# A nanobody interface on a DUF317 domain-containing protein

An exposed tyrosine on a strand of the target, with a leucine two residues further on, gives this site its character: an aromatic and greasy surface with acidic residues close by. The target is a DUF317 domain-containing protein from Streptomycetaceae, and the binder is a nanobody of 121 residues. All structures and all verdicts on binding here are computed predictions, with no laboratory measurement behind them.

Target sequence: MPDLREHAGRHYAIRFHYALPDDAWAVEPSEAVPAPAASTGAQNPGAHLPGAAFLVGFVPDEDPALEPTVHIHSHDEHVIPYAIMRWFMEQVTEQVESCRAAYAQENPEAVE

Starting nanobody sequence: QVQLVESGGGLVQAGGSLRLSCAASGFTFSSEDMYWYRQAPGKEREWVAAIGPSGDTTRYADSVKGRFTISRDNAKNTVYLQMNSLKPEDTAVYYCNVDLLLPSGLYPDYWGQGTQVTVSA

Predicted starting complex, target first:
Amino acid sequence: MPDLREHAGRHYAIRFHYALPDDAWAVEPSEAVPAPAASTGAQNPGAHLPGAAFLVGFVPDEDPALEPTVHIHSHDEHVIPYAIMRWFMEQVTEQVESCRAAYAQENPEAVE
Amino acid sequence: QVQLVESGGGLVQAGGSLRLSCAASGFTFSSEDMYWYRQAPGKEREWVAAIGPSGDTTRYADSVKGRFTISRDNAKNTVYLQMNSLKPEDTAVYYCNVDLLLPSGLYPDYWGQGTQVTVSA
């Protein structure tokens, strides 16, 4: 489920999904807009849906030595408020910590 | 309209097995990644497993690796979760999930209603 935040009269979302080709969590910040009537069957109760991501943070989940990366969606101009960019980086950090904690709990002899 | 319906949950003793099913409709099932998540009481929903469109690529949360197997049958529009060697820590409501891109460029989350799995000591 996406996290939603209002900032300066606009809505923003962070969407999370597992990116199978990348073997990583994708963390996707975007503007969020009111849900169109055609999406009323969705189970997400929020009034706003995520749109196209400004950036994509990839957080590897299998190897704690791999660093997360941020990929820029290069063909469109995006203006990202500082507070939203900070929120995005906090969510990437939390995902990194969650993945490393889960790995350590299941692999106690492999902890570096 | 998109629908996901989970089934197969129940009460099982530790060490037991269950097989969950998720029947999907309202989208081109064979073109989409499918996911299982779970939510224990008082905890955030957590990812369990993912499977690619053909069923050849699978990934699992570390806590379930070697015990759970995700699979799909594209002829039946169904994704499965075989859960073996169940532990009390696996007690949760299990949800299937798909992310679909609308023609508008928006991403609604689609979830089933969930199926309860309870593992007793």
């Amino acid at each position: 489920m996406p996290d939603l935040r209002e900032h300066a009269g606009r809505h923003y979302a962070i969407r999370f999904h597992y990116a199978l080709p990348d073997d990583a969590w994708a963390v996707e910040p975007s503007e969020a807009v009111p849900a169109p009537a055609a999406s009323t069957g969705a189970q997400n109760p929020g009034a706003h849906l995520p749109g196209a991501a400004f950036l994509v943070g990839f957080v590897p989940d299998e190897d704690p030595a791999l660093e997360p990366t941020v990929h820029i969606h290069s063909h469109d101009e995006h203006v990202i408020p500082y507070a939203i960019m900070r929120w995005f980086m906090e969510q990437v950090t939390e995902q990194v910590e969650s993945c490393r904690a889960a790995y350590a709990q299941e692999n106690p002899e492999a902890v570096e | 309209q998109v629908q996901l319906v989970e089934s197969g949950g129940g009460l099982v003793q530790a060490g037991g097995s269950l097989r969950l099913s998720c029947a999907a409709s309202g989208f081109t099932f064979s073109s989409e990644d499918m996911y299982w998540y779970r939510q224990a009481p008082g905890k955030e929903r957590e990812w369990v497993a993912a499977i690619g469109p053909s069923g050849d690529t699978t990934r699992y949360a570390d806590s379930v690796k070697g015990r759970f197997t995700i699979s799909r049958d594209n002829a039946k529009n169904t994704v499965y979760l075989q859960m073996n060697s169940l532990k009390p820590e696996d007690t949760a409501v299990y949800y299937c999930n798909v992310d679909l891109l609308l023609p508008s460029g928006l991403y609604p989350d689609y979830w089933g209603q969930g199926t309860q799995v309870t593992v007793s000591a």

Residues are numbered sequentially along each chain, not by an antibody scheme.

## The starting interface

The tyrosine is target Tyr18. In the starting design, binder Tyr35 (CDR1) packs on it and hydrogen-bonds to its backbone, while Trp47 (framework) and Arg59 (CDR2) also pack against it. Asp33, Ala50 and Thr57 of the binder meet target Leu20, and Arg59 forms a salt bridge with target Asp23. In CDR3, Asp99 pairs with target Arg15, and Leu106 packs on target Val33, Pro36 and Leu49. Each design below carries two edits, made on the running best at that point.

## CDR1 and CDR3 against Leu20 and Leu49

The Asp33→Tyr, Pro108→Leu design is predicted to keep the affinity of the running best, so the starting design stays in place. Asp33 in CDR1 packs on target Leu20, and Tyr33 does the same. Pro108 in CDR3 packs on target Leu49; Leu108 keeps that contact and adds Thr40. Nearby, Leu106 loses Pro36. Both new side chains can make nonpolar contacts, which probably helps preserve the main partners.

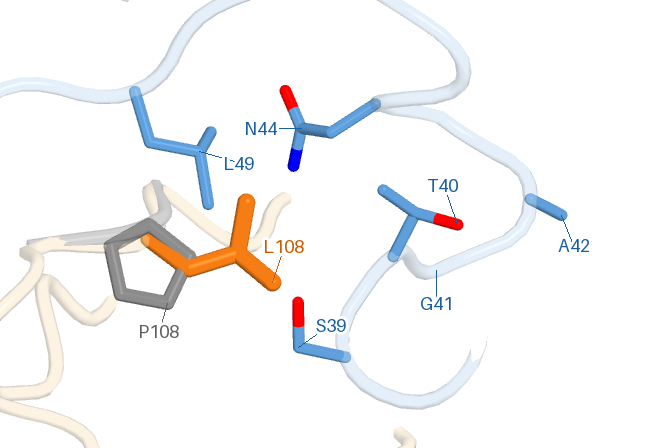
Close-up of Pro108→Leu near target Thr40 and Leu49, with the old side chain in gray, the new one in orange and the target's residues in blue. Each close-up shows one of several predicted models, with close polar atoms joined by dashes; the text goes by what most predictions agree on, which may be fewer bonds.

The Leu102→Arg, Pro108→Ile design looks like a far worse binder than the running best in the predictions, and it is set aside. Leu102 in CDR3 only grazes target Ser39, and Pro108 packs on Leu49. With both edits, the model no longer settles on a reliable placement, so the new contacts cannot be read. One possible reason is the positive charge that Arg102 brings to a lightly touching, nonpolar position, but the pair leaves the two effects unseparated.

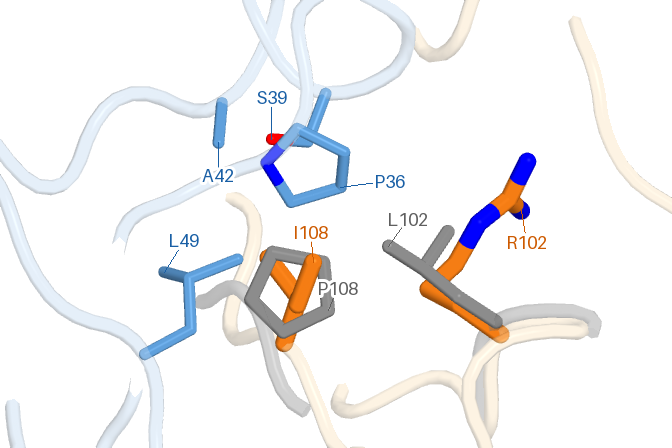
Close-up of Pro108→Ile and Leu102→Arg, laid onto the earlier design's pose, near target Ser39 and Leu49.

The Asp33→Glu, Gly105→Asp design shows greatly reduced predicted binding to the target, and the starting design remains the running best. Asp33 packs on target Leu20; Gly105 in CDR3 lightly touches target Pro50, Gly51 and Ala52. No dependable pose emerges for the variant. Glu33 keeps the negative charge of Asp33, whereas Asp105 adds both a charge and a side chain where glycine has neither, which may be hard to accommodate.

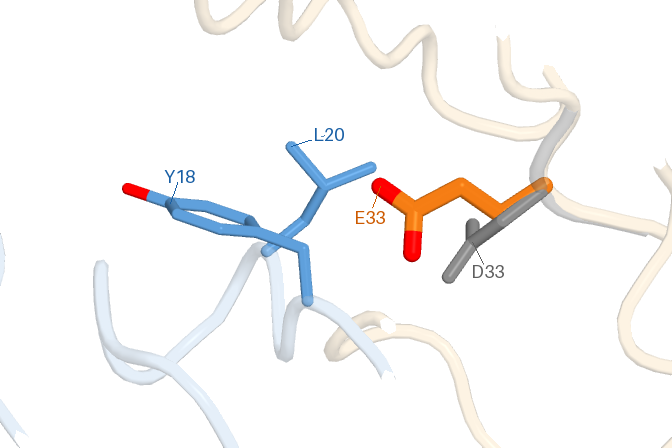
Close-up of Asp33→Glu, laid onto the earlier design's pose, near target Tyr18 and Leu20.

## The Tyr18 strand and the nonpolar surface facing CDR3

Think of Tyr35→Gly with Leu106→Gln as a severe predicted downgrade to binding; it is not carried forward. Tyr35 supplies packing on target Tyr18 and a hydrogen bond to its backbone, and Leu106 packs on target Val33, Pro36 and Leu49. The variant's placement is too uncertain to list replacement contacts. Glycine has no side chain to do tyrosine's work, and glutamine is a polar substitute on a nonpolar surface, so either loss could plausibly contribute.

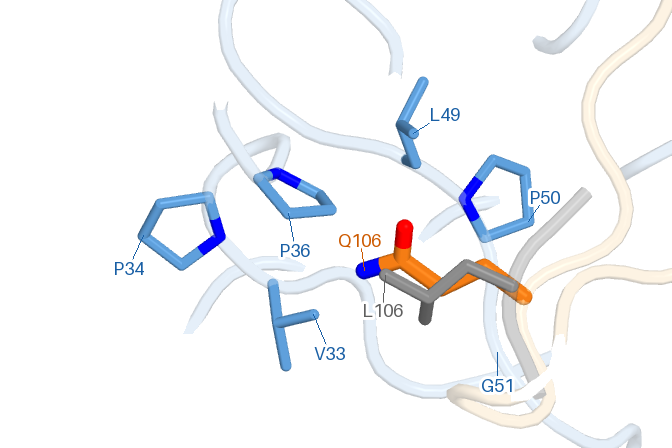
Close-up of Leu106→Gln, laid onto the earlier design's pose, near target Val33, Pro36 and Leu49.

The Tyr35→Trp, Tyr107→Phe design is predicted to lose a large amount of affinity for the target, and the starting design stays. Tyr35 contacts target Tyr18 as before. Tyr107 in CDR3 packs on target Arg15 and shares a backbone-to-backbone hydrogen bond with Pro50. The model finds no trustworthy arrangement for the variant. Both edits keep an aromatic ring, so a loss of aromaticity is not the answer, and the contacts do not otherwise explain the result.

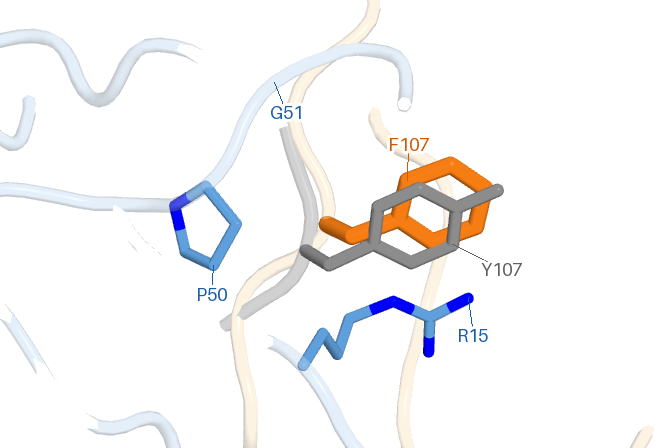
Close-up of Tyr107→Phe near target Arg15, Pro50 and Gly51.

The Gly52→Asn, Leu102→Ile design looks like neither a better nor a worse binder than the running best in the predictions, so nothing changes. Gly52 in CDR2 makes only slight contact with target Leu20, and Asn52 does likewise. Leu102 brushes target Ser39, while Ile102 has no lasting contact with the target. Both original contacts are weak, which probably leaves little to lose.

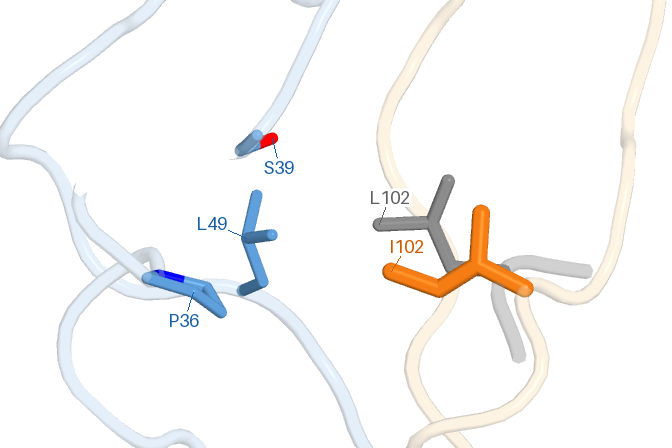
Close-up of Leu102→Ile near target Ser39 and Leu49.

## CDR2 at Leu20, and CDR3 near Arg15 and Met1

The Ala50→Val, Thr57→Arg design shows improved predicted binding to the target and becomes the new running best. Ala50 and Thr57, both in CDR2, each pack on target Leu20. Val50 now reaches Tyr18 as well as Leu20. Arg57 packs on Leu20 and Pro21, and its side chain hydrogen-bonds to the backbone of Leu20. Some contacts disappear, including those of Asp33 and Arg59 with Leu20. The larger side chains at 50 and 57 probably cover more of this surface, though their shares of the gain are not separated.

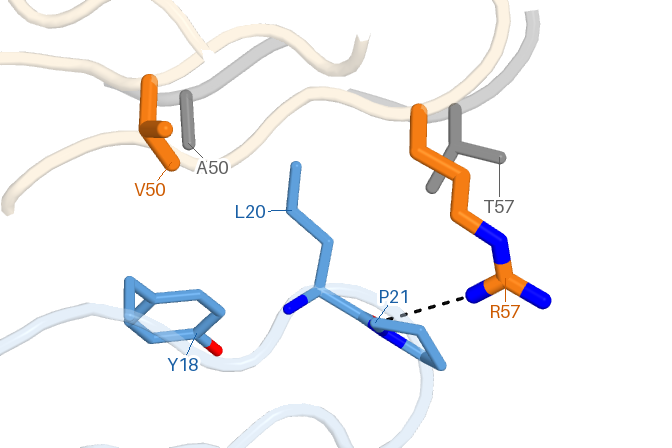
Close-up of Thr57→Arg and Ala50→Val near target Tyr18, Leu20 and Pro21.

Think of Tyr35→Trp with Asp99→Met as a neutral pair of edits for predicted binding; the running best keeps its place. Trp35 retains the hydrogen bond to the backbone of target Tyr18 and also packs on His17. Asp99 in CDR3 makes a salt bridge with target Arg15; Met99 gives that up but packs on Arg15 and His17. The added packing may offset the lost charge pairing. Trp35 is therefore not ruled out by its earlier appearance alongside Phe107, although the two backgrounds differ.

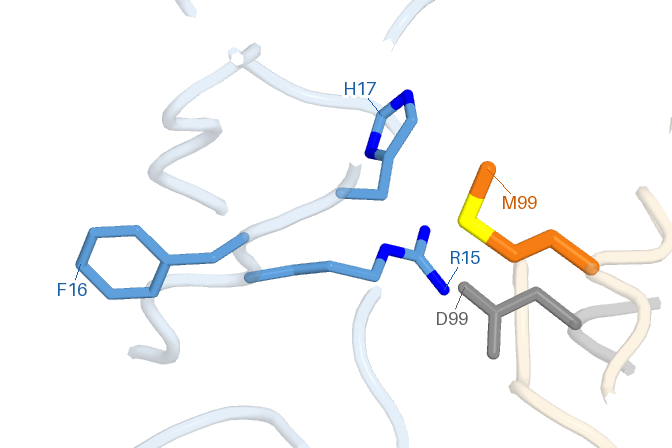
Close-up of Asp99→Met near target Arg15 and His17.

The Pro108→Gln, Asp109→Asn design is predicted to gain affinity for the target, and both edits are carried forward with Val50 and Arg57. Gln108 still packs on target Leu49, as Pro108 does. Asp109, also in CDR3, hydrogen-bonds to the backbone of target Met1, whereas Asn109 makes only a passing contact there. Elsewhere, binder Trp47 packs on target Tyr18. The contacts at the edited positions do not account for the gain, since one is kept and the other weakens.

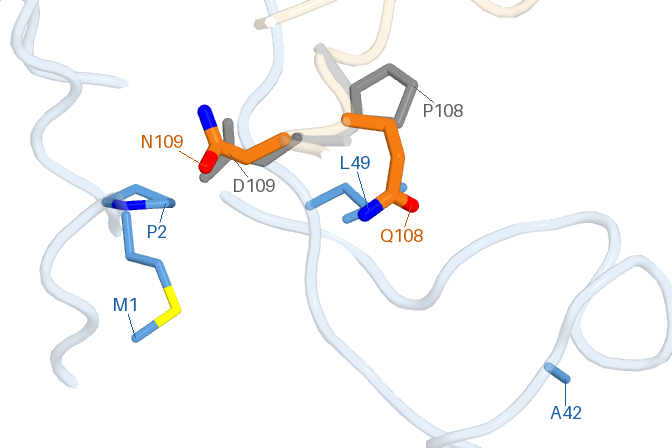
Close-up of Asp109→Asn and Pro108→Gln near target Met1 and Leu49.

## CDR1 at Tyr18 and CDR3 at Ser39

The Tyr35→His, Leu102→Ala design looks like a worse binder than the running best in the predictions, and it is dropped. Tyr35 hydrogen-bonds to the backbone of target Tyr18; His35 has no stable contact with the target. Leu102 only skims Leu49, and Ala102 loses even that. Arg57 gains a hydrogen bond to the backbone of Leu20, but this does not rescue the design. The lost hydrogen bond at Tyr18 is a likely contributor.

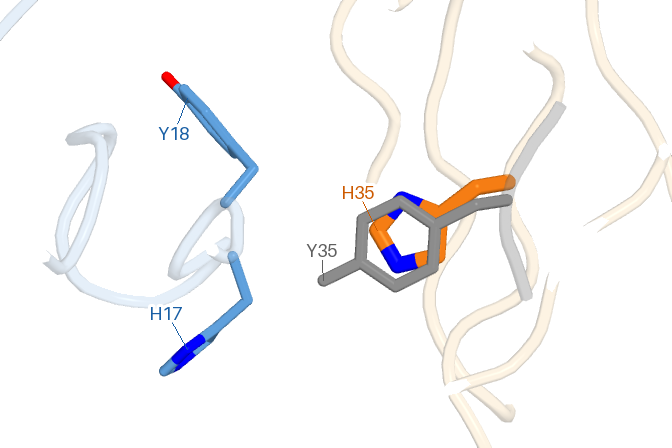
Close-up of Tyr35→His near target His17 and Tyr18.

The Asp33→Thr, Leu102→Phe design shows greatly reduced predicted binding to the target, and the running best is unchanged. Asp33 lightly touches target Tyr18 and Leu20, while Thr33 touches only Leu20. Phe102 exchanges a faint contact with Leu49 for packing on Ser39. Arg57 gains a salt bridge with target Asp23, but Asp62 (framework) loses its hydrogen bond to the backbone of Tyr103, and Tyr107 loses Gly51. This mixture of gains and losses does not explain so large a drop.

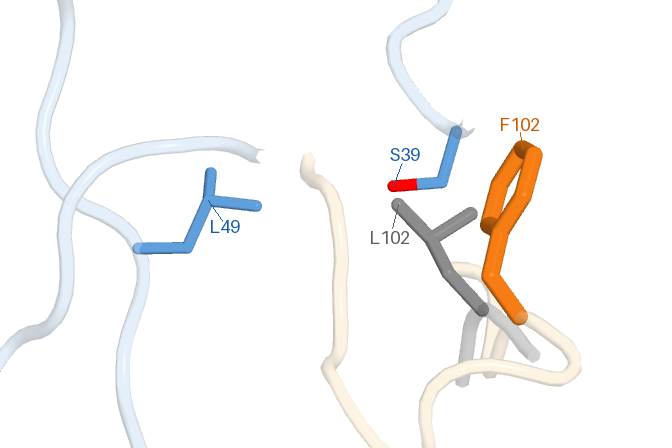
Close-up of Leu102→Phe near target Ser39 and Leu49.

## The acidic residues, Tyr18 and the surface around Leu49

Think of Val50→Leu with Arg59→Asp as a severe predicted downgrade to binding; neither edit is kept. Val50 packs on target Tyr18 and Leu20. Arg59 packs on Tyr18 and Glu62 and forms salt bridges with Asp23 and Glu62. The variant has no pose firm enough to interpret. Asp59 would set a negative charge among negative target residues, so repulsion is a reasonable inference, while the part played by Leu50 remains unknown.

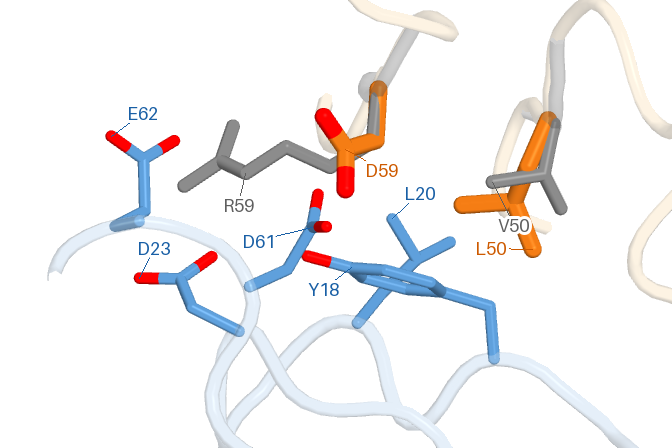
Close-up of Arg59→Asp and Val50→Leu, laid onto the earlier design's pose, near target Asp23 and Glu62.

The Tyr35→Glu, Arg57→Lys design is predicted to lose a large amount of affinity for the target, and it is not adopted. Tyr35 hydrogen-bonds to the backbone of target Tyr18, and Arg57 packs on Leu20. The model offers no credible placement for the pair. Lys57 preserves the positive charge, but Glu35 replaces an aromatic ring with a negative charge, which may suit the neighborhood of Tyr18 poorly.

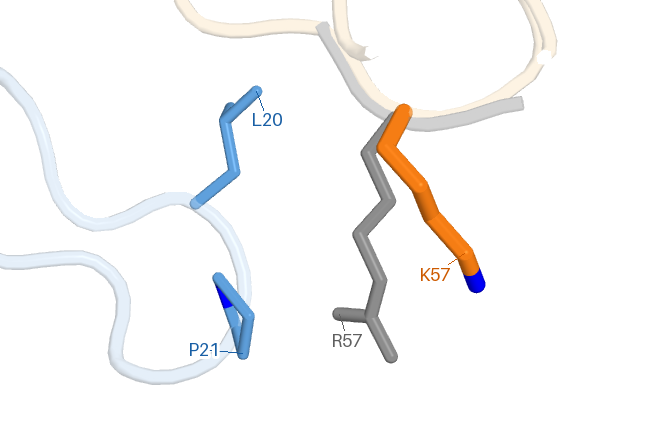
Close-up of Arg57→Lys, laid onto the earlier design's pose, near target Leu20 and Pro21.

The Leu106→Asp, Gln108→Lys design looks like a far worse binder than the running best in the predictions, so it goes no further. Leu106 packs on target Val33 and Leu49, and Gln108 packs on Leu49. In the variant the binder adopts a different pose: Asp106 sits close to target Asp76, which has the same charge, and Lys108 has no stable partner. Placing a charge at 106 probably sacrifices nonpolar packing and invites repulsion.

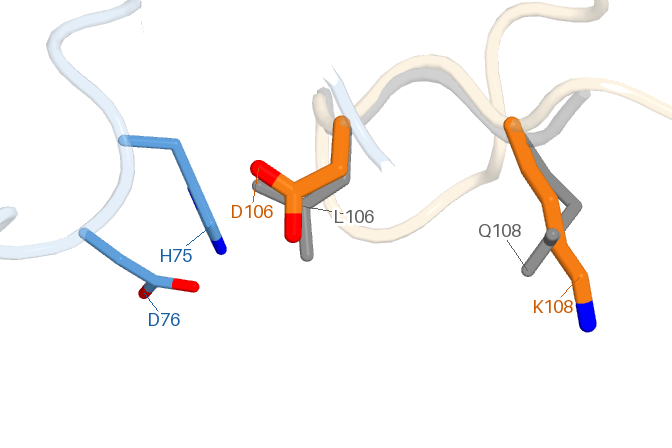
Close-up of Leu106→Asp and Gln108→Lys near target His75 and Asp76, with the old binder laid onto the new pose.

The Gly52→Glu, Leu106→Met design shows reduced predicted binding to the target, and the running best stands. Glu52 still makes only glancing contact with target Leu20. Met106 keeps the packing on Val33 and Leu49 and adds Pro36, while Tyr107 loses its contact with Gly51. Because position 106 retains its partners, the contacts give no clear reason for the decline.

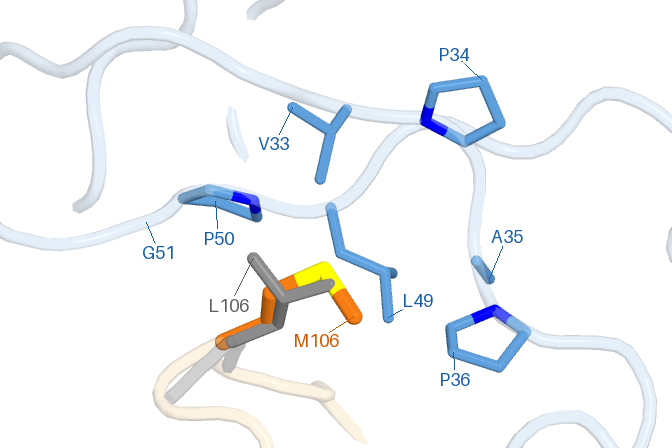
Close-up of Leu106→Met near target Val33, Pro36 and Leu49.

Think of Tyr35→Ile with Arg59→Ile as a severe predicted downgrade to binding; the running best is retained. Tyr35 provides the hydrogen bond to the backbone of target Tyr18, and Arg59 the salt bridges with Asp23 and Glu62. No reliable pose shows what the isoleucines do instead. An isoleucine side chain can neither hydrogen-bond nor carry charge, so both kinds of interaction are presumably lost.

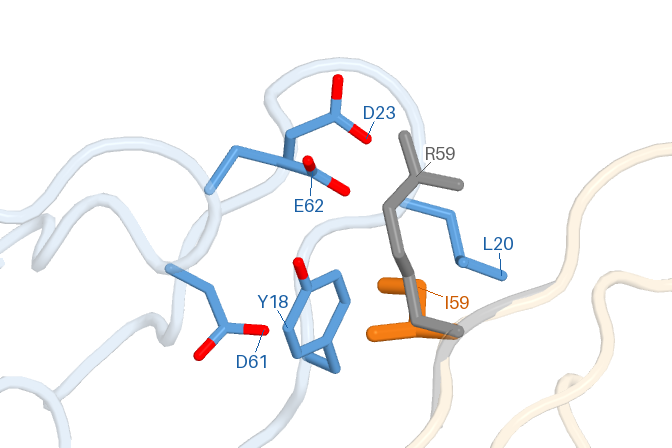
Close-up of Arg59→Ile, laid onto the earlier design's pose, near target Tyr18, Asp23 and Glu62.

The Gly52→Leu, Arg59→Lys design is predicted to lose affinity for the target, and it is set aside. Leu52 now packs on target Leu20. Lys59 still packs on Tyr18 and Glu62 and keeps the salt bridge with Glu62, but not the one with Asp23. Trp47 also loses Tyr18, and Asp62 its hydrogen bond to the backbone of Tyr103. The extra contact at Leu20 apparently does not compensate for these losses.

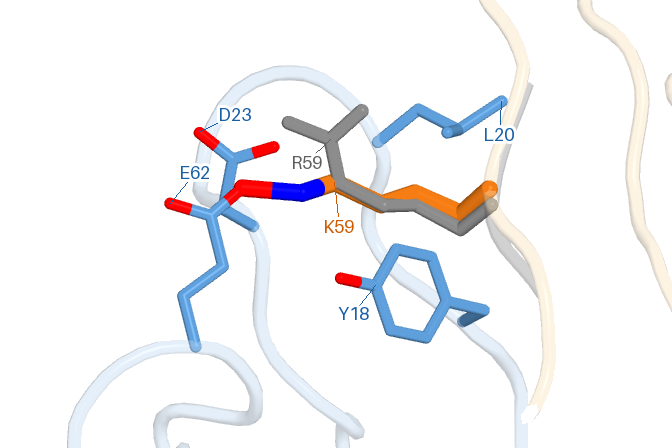
Close-up of Arg59→Lys near target Tyr18, Asp23 and Glu62.

The Val50→Thr, Leu106→Thr design looks like a far worse binder than the running best in the predictions, and it is not carried forward. Val50 packs on target Tyr18 and Leu20, and Leu106 on Val33 and Leu49. The variant yields no pose secure enough to describe. Threonine is more polar than either original residue, so weaker nonpolar packing is a plausible cause, with the two positions unseparated.

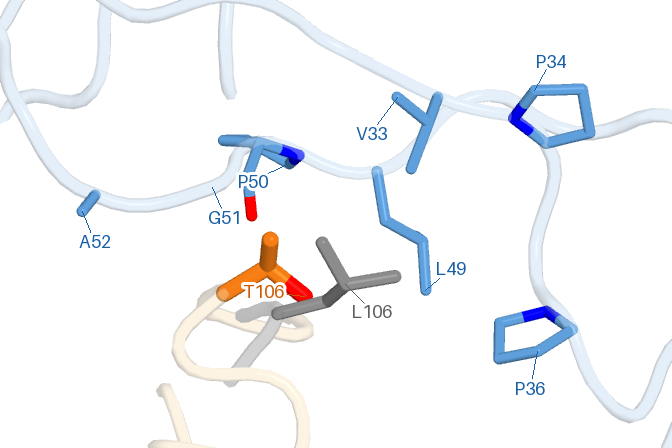
Close-up of Leu106→Thr, laid onto the earlier design's pose, near target Val33 and Leu49.

## The overall best design

The overall best is the design carrying Ala50→Val, Thr57→Arg, Pro108→Gln and Asp109→Asn. It is predicted to bind far better than the starting design, with moderate confidence in its modelled interface.

Final nanobody sequence: QVQLVESGGGLVQAGGSLRLSCAASGFTFSSEDMYWYRQAPGKEREWVAVIGPSGDRTRYADSVKGRFTISRDNAKNTVYLQMNSLKPEDTAVYYCNVDLLLPSGLYQNYWGQGTQVTVSA

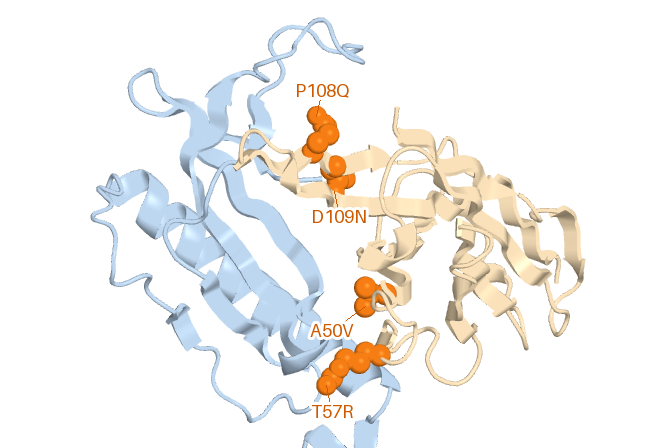
The whole final complex, with the target in pale blue, the binder in pale orange and the side chains that differ from the start as orange spheres.

## What this target wants from a binder

The predictions favor an aromatic side chain at binder position 35 that can hydrogen-bond to the backbone of target Tyr18. Tyrosine serves throughout, and tryptophan is tolerated in one of its two pairings. Designs with glycine, histidine, glutamate or isoleucine there all fare worse, though always with a second edit.

Position 50 appears to suit valine, facing Tyr18 and Leu20; the leucine and threonine designs both fall well behind. Arginine at 57 belongs to an improving pair, and the lysine design does not match it. At 59, arginine is favored for its reach to both Asp23 and Glu62. Lysine keeps only one of those salt bridges, and the aspartate and isoleucine designs do much worse.

In CDR3, position 106 calls for a nonpolar side chain against Val33 and Leu49. Leucine is the safest choice, and the polar or charged replacements all coincide with large predicted losses. Position 108 accepts proline, leucine or glutamine beside Leu49, while the isoleucine and lysine designs fail alongside other edits. The Asp99 salt bridge with Arg15 seems replaceable by methionine packing, at least together with Trp35.

The main things to avoid are negative charge facing Asp23 and Glu62, and polar or charged groups at 106. Extra contacts alone are a poor guide: several designs gain them and are still predicted to bind less well. Since every design changes two positions at once, these preferences remain inferences to be tested one edit at a time.